# Fitting a helical minibinder to SufE

How can a small helical protein fit a surface that mixes charged side chains, aromatic rings and exposed backbone? Polar groups need partners to replace the water they lose on binding, while nonpolar patches need close cover. This site on SufE, an Fe-S metabolism protein from Aliidiomarina, poses both problems. All structures and outcomes described here are computed predictions, and none has been measured.

Target sequence: MTWPTADEIQTSLQQANGWEARYRLLLQWARHLTAEDLAERSNDNYVDGCEAAVWLDYTVKSDATLYFQADSESRLIRGLLVVLFAPLQNQTPATIANFDFNAWLTTCQLTHQLTPSRTNGLYQITLRAQALSRSLQP

Starting binder: MSNLSKESKKLIKEARKAYDEFMKEIDKYKKILVKLFKKYGIKNPVLLKADYKLQGANDKAMEILIKLDDAEDDKAVKKYAKELMKFIKKAQ

Each mutant is built on and compared with the baseline, the best design so far.

## Phe37Leu

Problem: Phe37, in binder helix 1, rests against target Pro116. What does a swap to leucine do?

Solution: The mutant is predicted to bind worse and is set aside. Leucine still touches the proline, but binder Ile42 no longer does, and binder Gln55 loses its hydrogen bond to the target's Thr115 backbone. The larger ring may support the surrounding packing better.

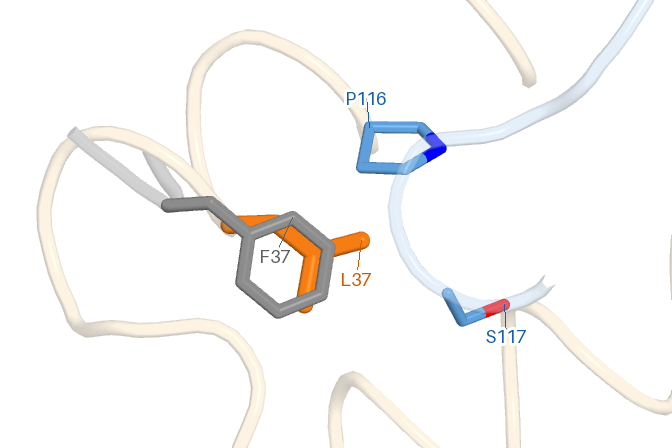
Phe37Leu, with the old side chain in gray, the new one in orange, and target Pro116 and Ser117 in blue. Throughout, dashed lines are the polar contacts of just the one model drawn; a bond that most other predictions lack is treated as absent in the text.

## Leu54Arg/Leu65Phe

Problem: In binder helix 2, Leu54 grazes target Thr115 and Leu65 lies against target Glu20. How do arginine and phenylalanine fare?

Solution: A much weaker binder is expected, so the baseline stays. Both new residues only brush those partners. Despite some new contacts elsewhere, binder Val34 leaves target Pro116, and binder Lys67 approaches the like-charged target Arg75. Looser packing and repulsion may contribute, though neither swap can be singled out.

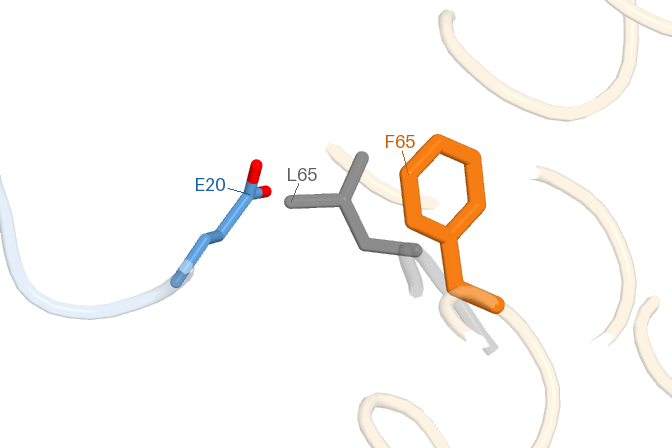
Leu65Phe beside target Glu20.

## Gln55Tyr/Met62Val

Problem: Binder Gln55 hydrogen-bonds to the side chain and backbone of target Thr115 and touches target Arg118. Further along helix 2, Met62 covers target Trp19, Glu20 and Tyr23. What happens with tyrosine and valine?

Solution: The pair is predicted to destabilize the complex greatly and is dropped. Tyrosine bonds to target Arg118 but gives up Thr115, while valine reaches only target Tyr23. Either loss could matter.

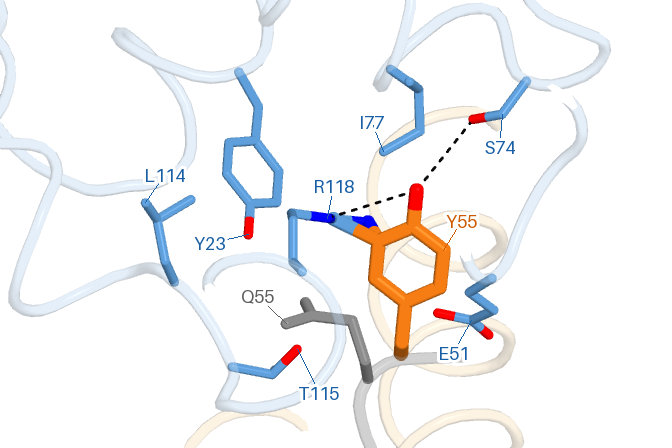
Gln55Tyr among target residues including Tyr23, Thr115 and Arg118.

## Lys30Arg

Problem: Lys30, in binder helix 1, hydrogen-bonds to the target backbone at His112 and Gln113 and touches Thr115. How does arginine compare?

Solution: It is predicted to bind about as well, and the baseline keeps lysine. Arginine retains the target His112 bond and Thr115 contact, though not the Gln113 bond. Either positive side chain probably suits the backbone carbonyls at the end of this target helix.

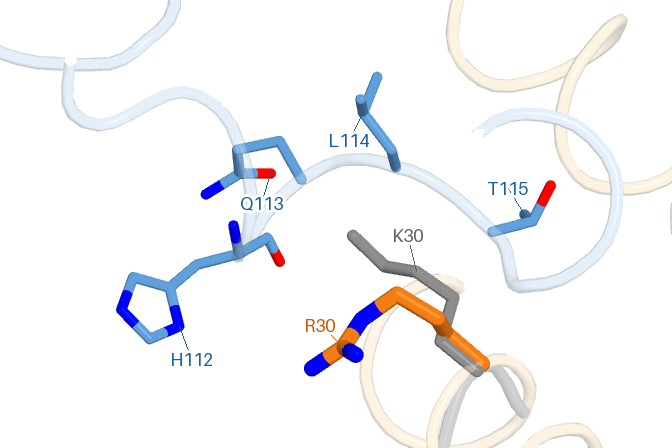
Lys30Arg with target His112, Gln113, Leu114 and Thr115.

## Leu33Ile/Tyr52Phe

Problem: Binder Leu33, in helix 1, has no lasting target contact, while Tyr52, in helix 2, meets target Glu51 and Ser117. What follows from isoleucine and phenylalanine?

Solution: This mutant is predicted to bind far worse and is discarded. Isoleucine also lacks a consistent partner, phenylalanine keeps both of tyrosine's, and binder Glu63 gains a salt bridge to target Arg75. These contacts do not explain the result.

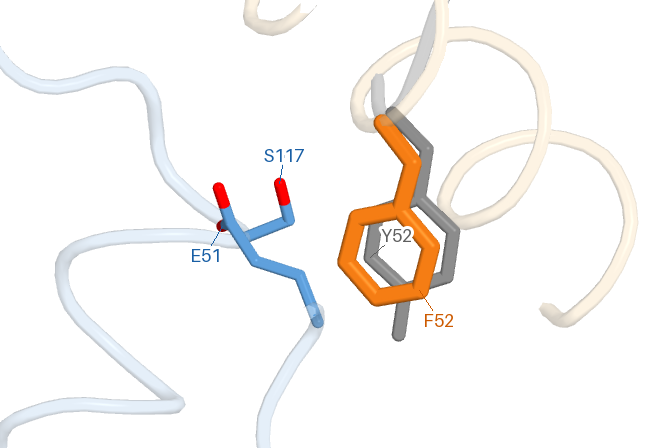
Tyr52Phe next to target Glu51 and Ser117.

## Asp51Asn

Problem: Asp51, in binder helix 2, hydrogen-bonds to the side chains of target Thr115 and Ser117 and to the Ser117 backbone. What is the effect of the similarly sized asparagine?

Solution: The swap is predicted to destabilize the complex severely, so aspartate stays. No reliable binding arrangement emerges. A carboxylate probably suits the hydroxyls and exposed backbone NH where a target helix begins, whereas asparagine removes the charge and replaces an acceptor with a donor.

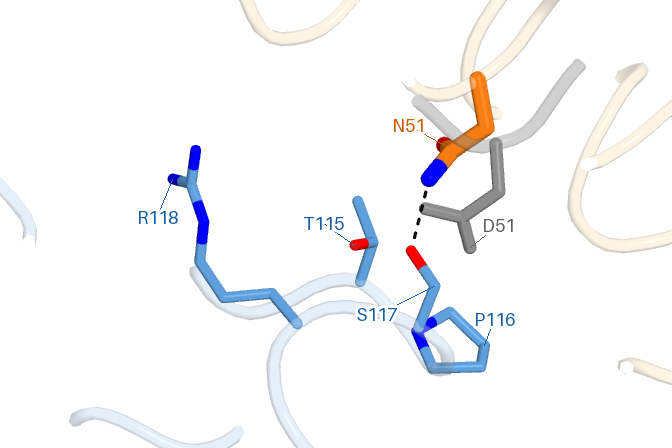
Asp51Asn with target Thr115, Pro116, Ser117 and Arg118.

## Lys30Glu/Leu65Ala

Problem: Binder Lys30 bonds to the target backbone at His112 and Gln113, and binder Leu65 touches target Glu20. What if they become glutamate and alanine?

Solution: The mutant is expected to be a far weaker binder and is not kept. Its placement on the target is uncertain. A negative charge facing carbonyl oxygens is a plausible cause, but the shortened leucine may also count.

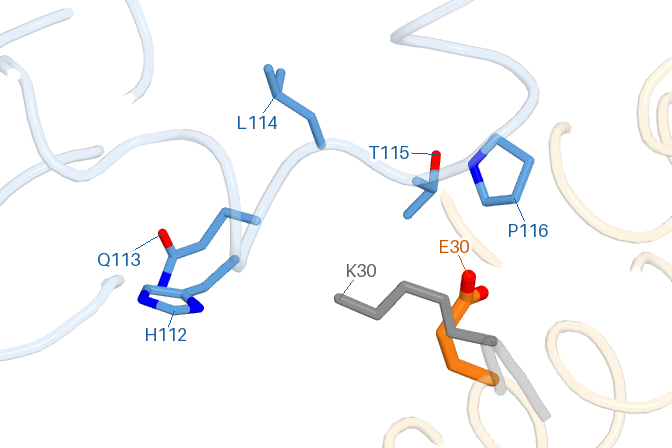
Lys30Glu beside the target stretch from His112 to Pro116.

## Arg16Asn/Asp51Phe

Problem: Arg16, in binder helix 1, forms a salt bridge with target Glu20, while binder Asp51 bonds to target Thr115 and Ser117. How do asparagine and phenylalanine compare?

Solution: Predicted binding is far worse, leaving the baseline unchanged. There is no dependable model of the contacts. Phenylalanine cannot supply aspartate's hydrogen bonds and asparagine cannot form a salt bridge, so both may contribute.

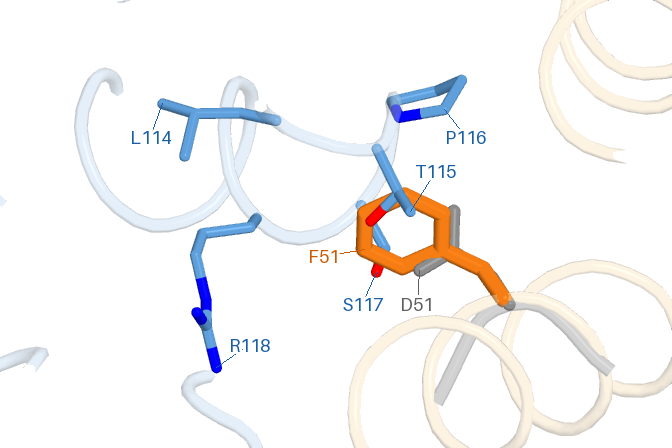
Asp51Phe laid onto the baseline's pose, with target Leu114 through Arg118.

## Leu65Met/Ile66Phe

Problem: In binder helix 2, Leu65 contacts target Glu20, and Ile66 sits against target Tyr23 and Arg24. What do methionine and phenylalanine change?

Solution: The mutant is predicted to bind worse and is dropped. Methionine drifts out of contact, while phenylalanine adds target Glu20 and Leu27 as neighbors. Polar contacts also shift elsewhere, with both gains and a loss. The cause is unclear, but more contacts evidently need not mean a better fit.

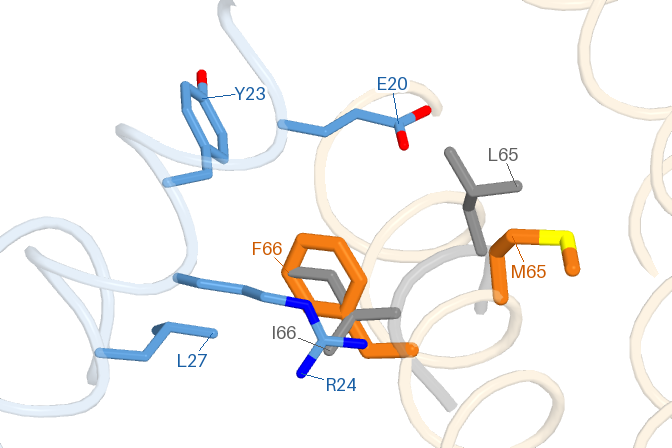
Leu65Met/Ile66Phe with target Glu20, Tyr23, Arg24 and Leu27.

## Asp51Leu/Asp59Tyr

Problem: Binder Asp51 bonds to target Thr115 and Ser117. On the same helix, Asp59 touches target Leu76 and forms a salt bridge with target Arg118. What comes of leucine and tyrosine?

Solution: Together they are predicted to destabilize the complex greatly, and neither is kept. The binder cannot be placed with confidence, plausibly because both acids are gone from a region rich in hydrogen-bond donors.

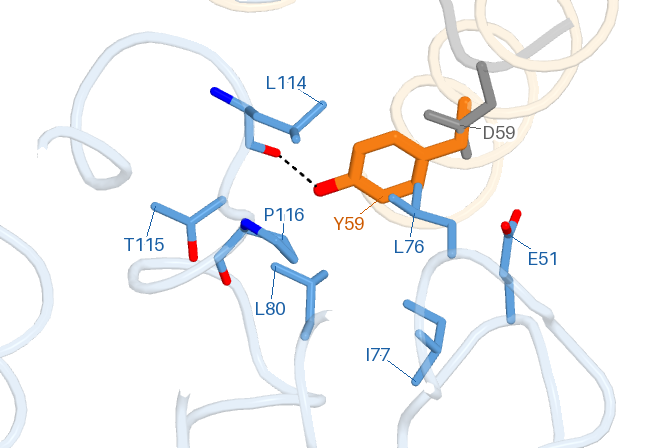
Asp59Tyr among target residues including Leu76, Ile77 and Leu114.

## Ile42Met/Asp59Glu

Problem: Ile42, in the binder's loop, touches target Pro116 and Asn120, while binder Asp59 meets target Leu76 and Arg118. How do methionine and glutamate fare?

Solution: This mutant is predicted to bind better and becomes the baseline. Both residues keep their partners, salt bridge included. Binder Asn58 gains a bond to the target's Gln113 backbone, although binder Gln55 loses its backbone bond and binder Tyr52 leaves target Ser117. Longer side chains may reach the same partners more comfortably, but the credit cannot be divided between them.

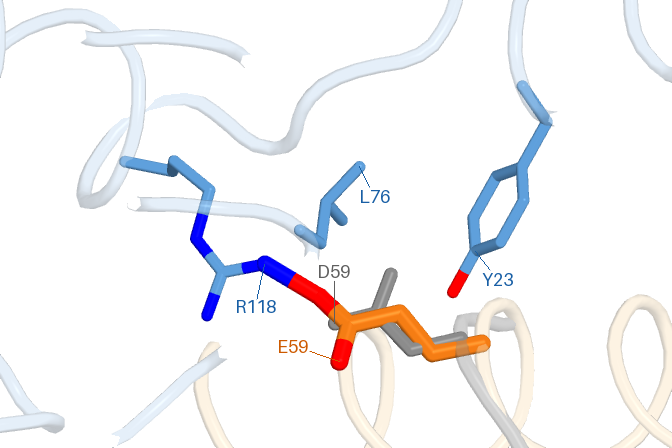
Asp59Glu with target Tyr23, Leu76 and Arg118.

## Met62Thr

Problem: Binder Met62 lies across target Trp19, Glu20 and Tyr23. What does the smaller, polar threonine do?

Solution: The swap is predicted to stabilize the complex and joins Ile42Met/Asp59Glu in the baseline. Threonine still touches both target rings and hydrogen-bonds to Trp19, as binder Asn58 now does too. Binder Gln55 regains its backbone bond, and binder Lys30 trades contact with target Thr115 for a bond to the Thr111 backbone. The hydroxyl probably helps by partnering the tryptophan's ring NH, which the similarly shaped valine tried earlier cannot do.

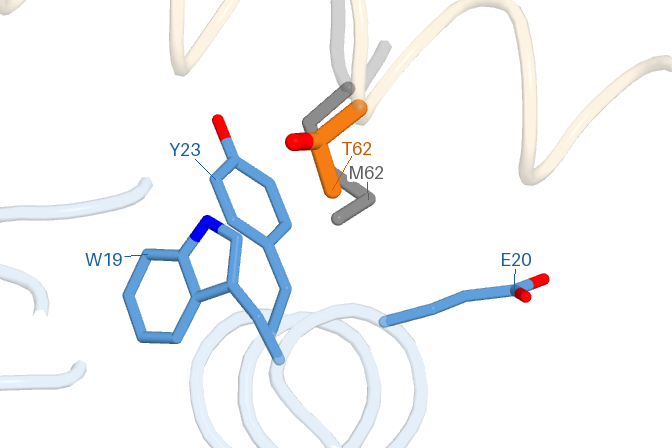
Met62Thr beside target Trp19, Glu20 and Tyr23.

## Lys30Ser/Asp70Ile

Problem: Binder Lys30 now bonds to the target backbone at Thr111 and His112 and touches Leu114. Asp70, in binder helix 2, pairs with target Arg24. What happens with serine and isoleucine?

Solution: A far weaker binder is expected, and the baseline holds. No trustworthy pose is found. Serine is probably too short to reach the backbone, and isoleucine cannot replace a salt bridge.

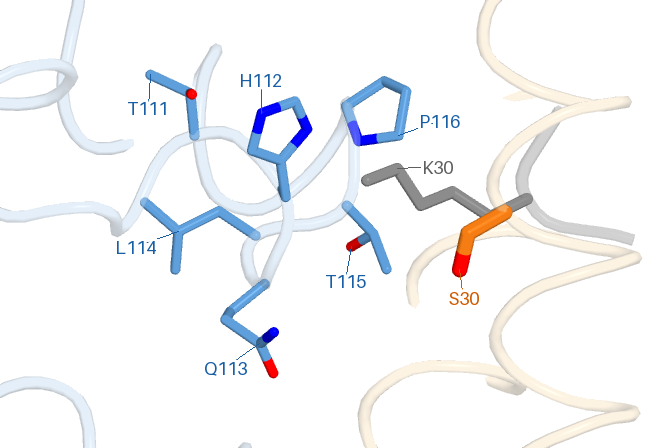
Lys30Ser with the target stretch from Thr111 to Pro116.

## Lys30His/Asp51Asn

Problem: Binder Lys30 bonds to target Thr111 and His112, and binder Asp51 to target Thr115 and Ser117. What is the result of histidine and asparagine?

Solution: The mutant is predicted to bind far worse and is set aside. Its contacts cannot be assigned reliably. Asp51Asn alone has a similar effect on the starting design, so histidine's share is unknown.

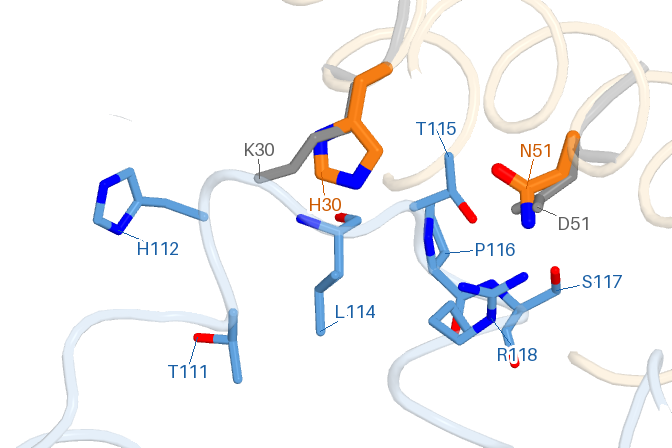
Lys30His/Asp51Asn laid onto the baseline's pose, with target residues including Thr111, His112, Thr115 and Ser117.

## Asp51Gln/Leu65Pro

Problem: Binder Asp51 engages target Thr115 and Ser117, and binder Leu65 rests on target Glu20. What do glutamine and proline bring?

Solution: They are predicted to destabilize the complex sharply and are not carried forward. The bound arrangement is uncertain. Glutamine removes the charge and proline may distort binder helix 2, so either could be responsible.

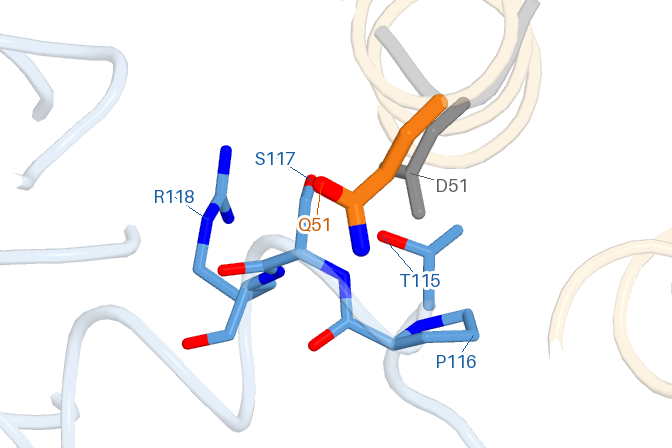
Asp51Gln laid onto the baseline's pose, with target Thr115 through Arg118.

## Phe37Ala/Glu63Arg

Problem: Binder Phe37 covers target Pro116. Glu63, in binder helix 2, hydrogen-bonds to target Tyr23 and forms a salt bridge with target Arg75. How do alanine and arginine compare?

Solution: The mutant is expected to be a weaker binder, so the baseline stands. Alanine falls short of the proline, and arginine touches target Tyr23 but makes neither polar link. Binder Lys30, Gln55 and Asn58 also lose bonds to the target backbone. Reduced packing and the charge reversal probably outweigh the contacts gained at target Thr115 and Ser117.

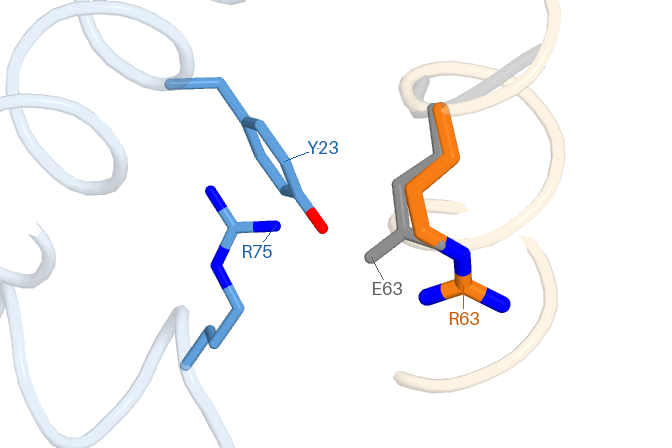
Glu63Arg with target Tyr23 and Arg75.

## The final design: Ile42Met/Asp59Glu/Met62Thr

The best design carries these three swaps. It is predicted to bind far better than the start, and its interface is modelled with confidence.

Final binder: MSNLSKESKKLIKEARKAYDEFMKEIDKYKKILVKLFKKYGMKNPVLLKADYKLQGANEKATEILIKLDDAEDDKAVKKYAKELMKFIKKAQ

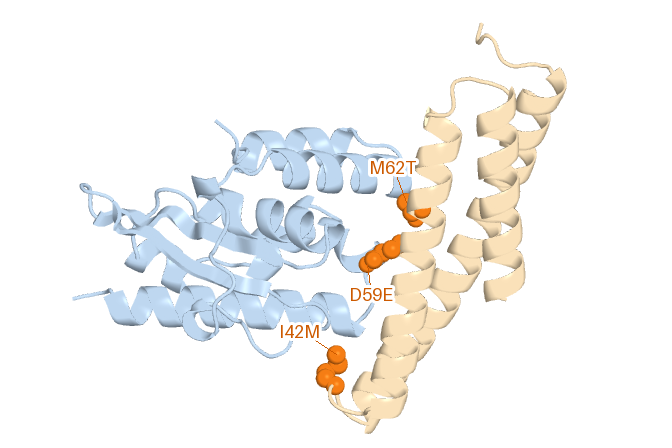
The whole final complex, with the target pale blue, the binder pale orange, and the side chains changed by Ile42Met/Asp59Glu/Met62Thr as orange spheres.

## What SufE wants from a binder

The predictions favor charged partners for the target segment from Thr111 to Arg118. The clearest case is aspartate at binder position 51, facing target Thr115 and Ser117, where even asparagine is poorly tolerated. Binder position 30 appears to need a long, positive donor, either lysine or arginine, while binder Gln55 and Asn58 add hydrogen bonds.

Around target Pro116, the models favor generous nonpolar cover, with phenylalanine preferred to leucine at binder position 37. Methionine at binder position 42 and glutamate at 59 are favored as a pair. Beside target Trp19, the small, hydrogen-bonding threonine is preferred to methionine at binder position 62. Salt bridges complete the modelled interface: binder Glu59, Glu63, Asp70 and Arg16 meet target Arg118, Arg75, Arg24 and Glu20, respectively.

The predictions argue against neutralizing binder Asp51 or shrinking binder Phe37. Less directly, because those swaps come in pairs, they discourage removing the charge at binder position 30, breaking the salt bridges, replacing binder Gln55 or Leu65, and putting proline in helix 2.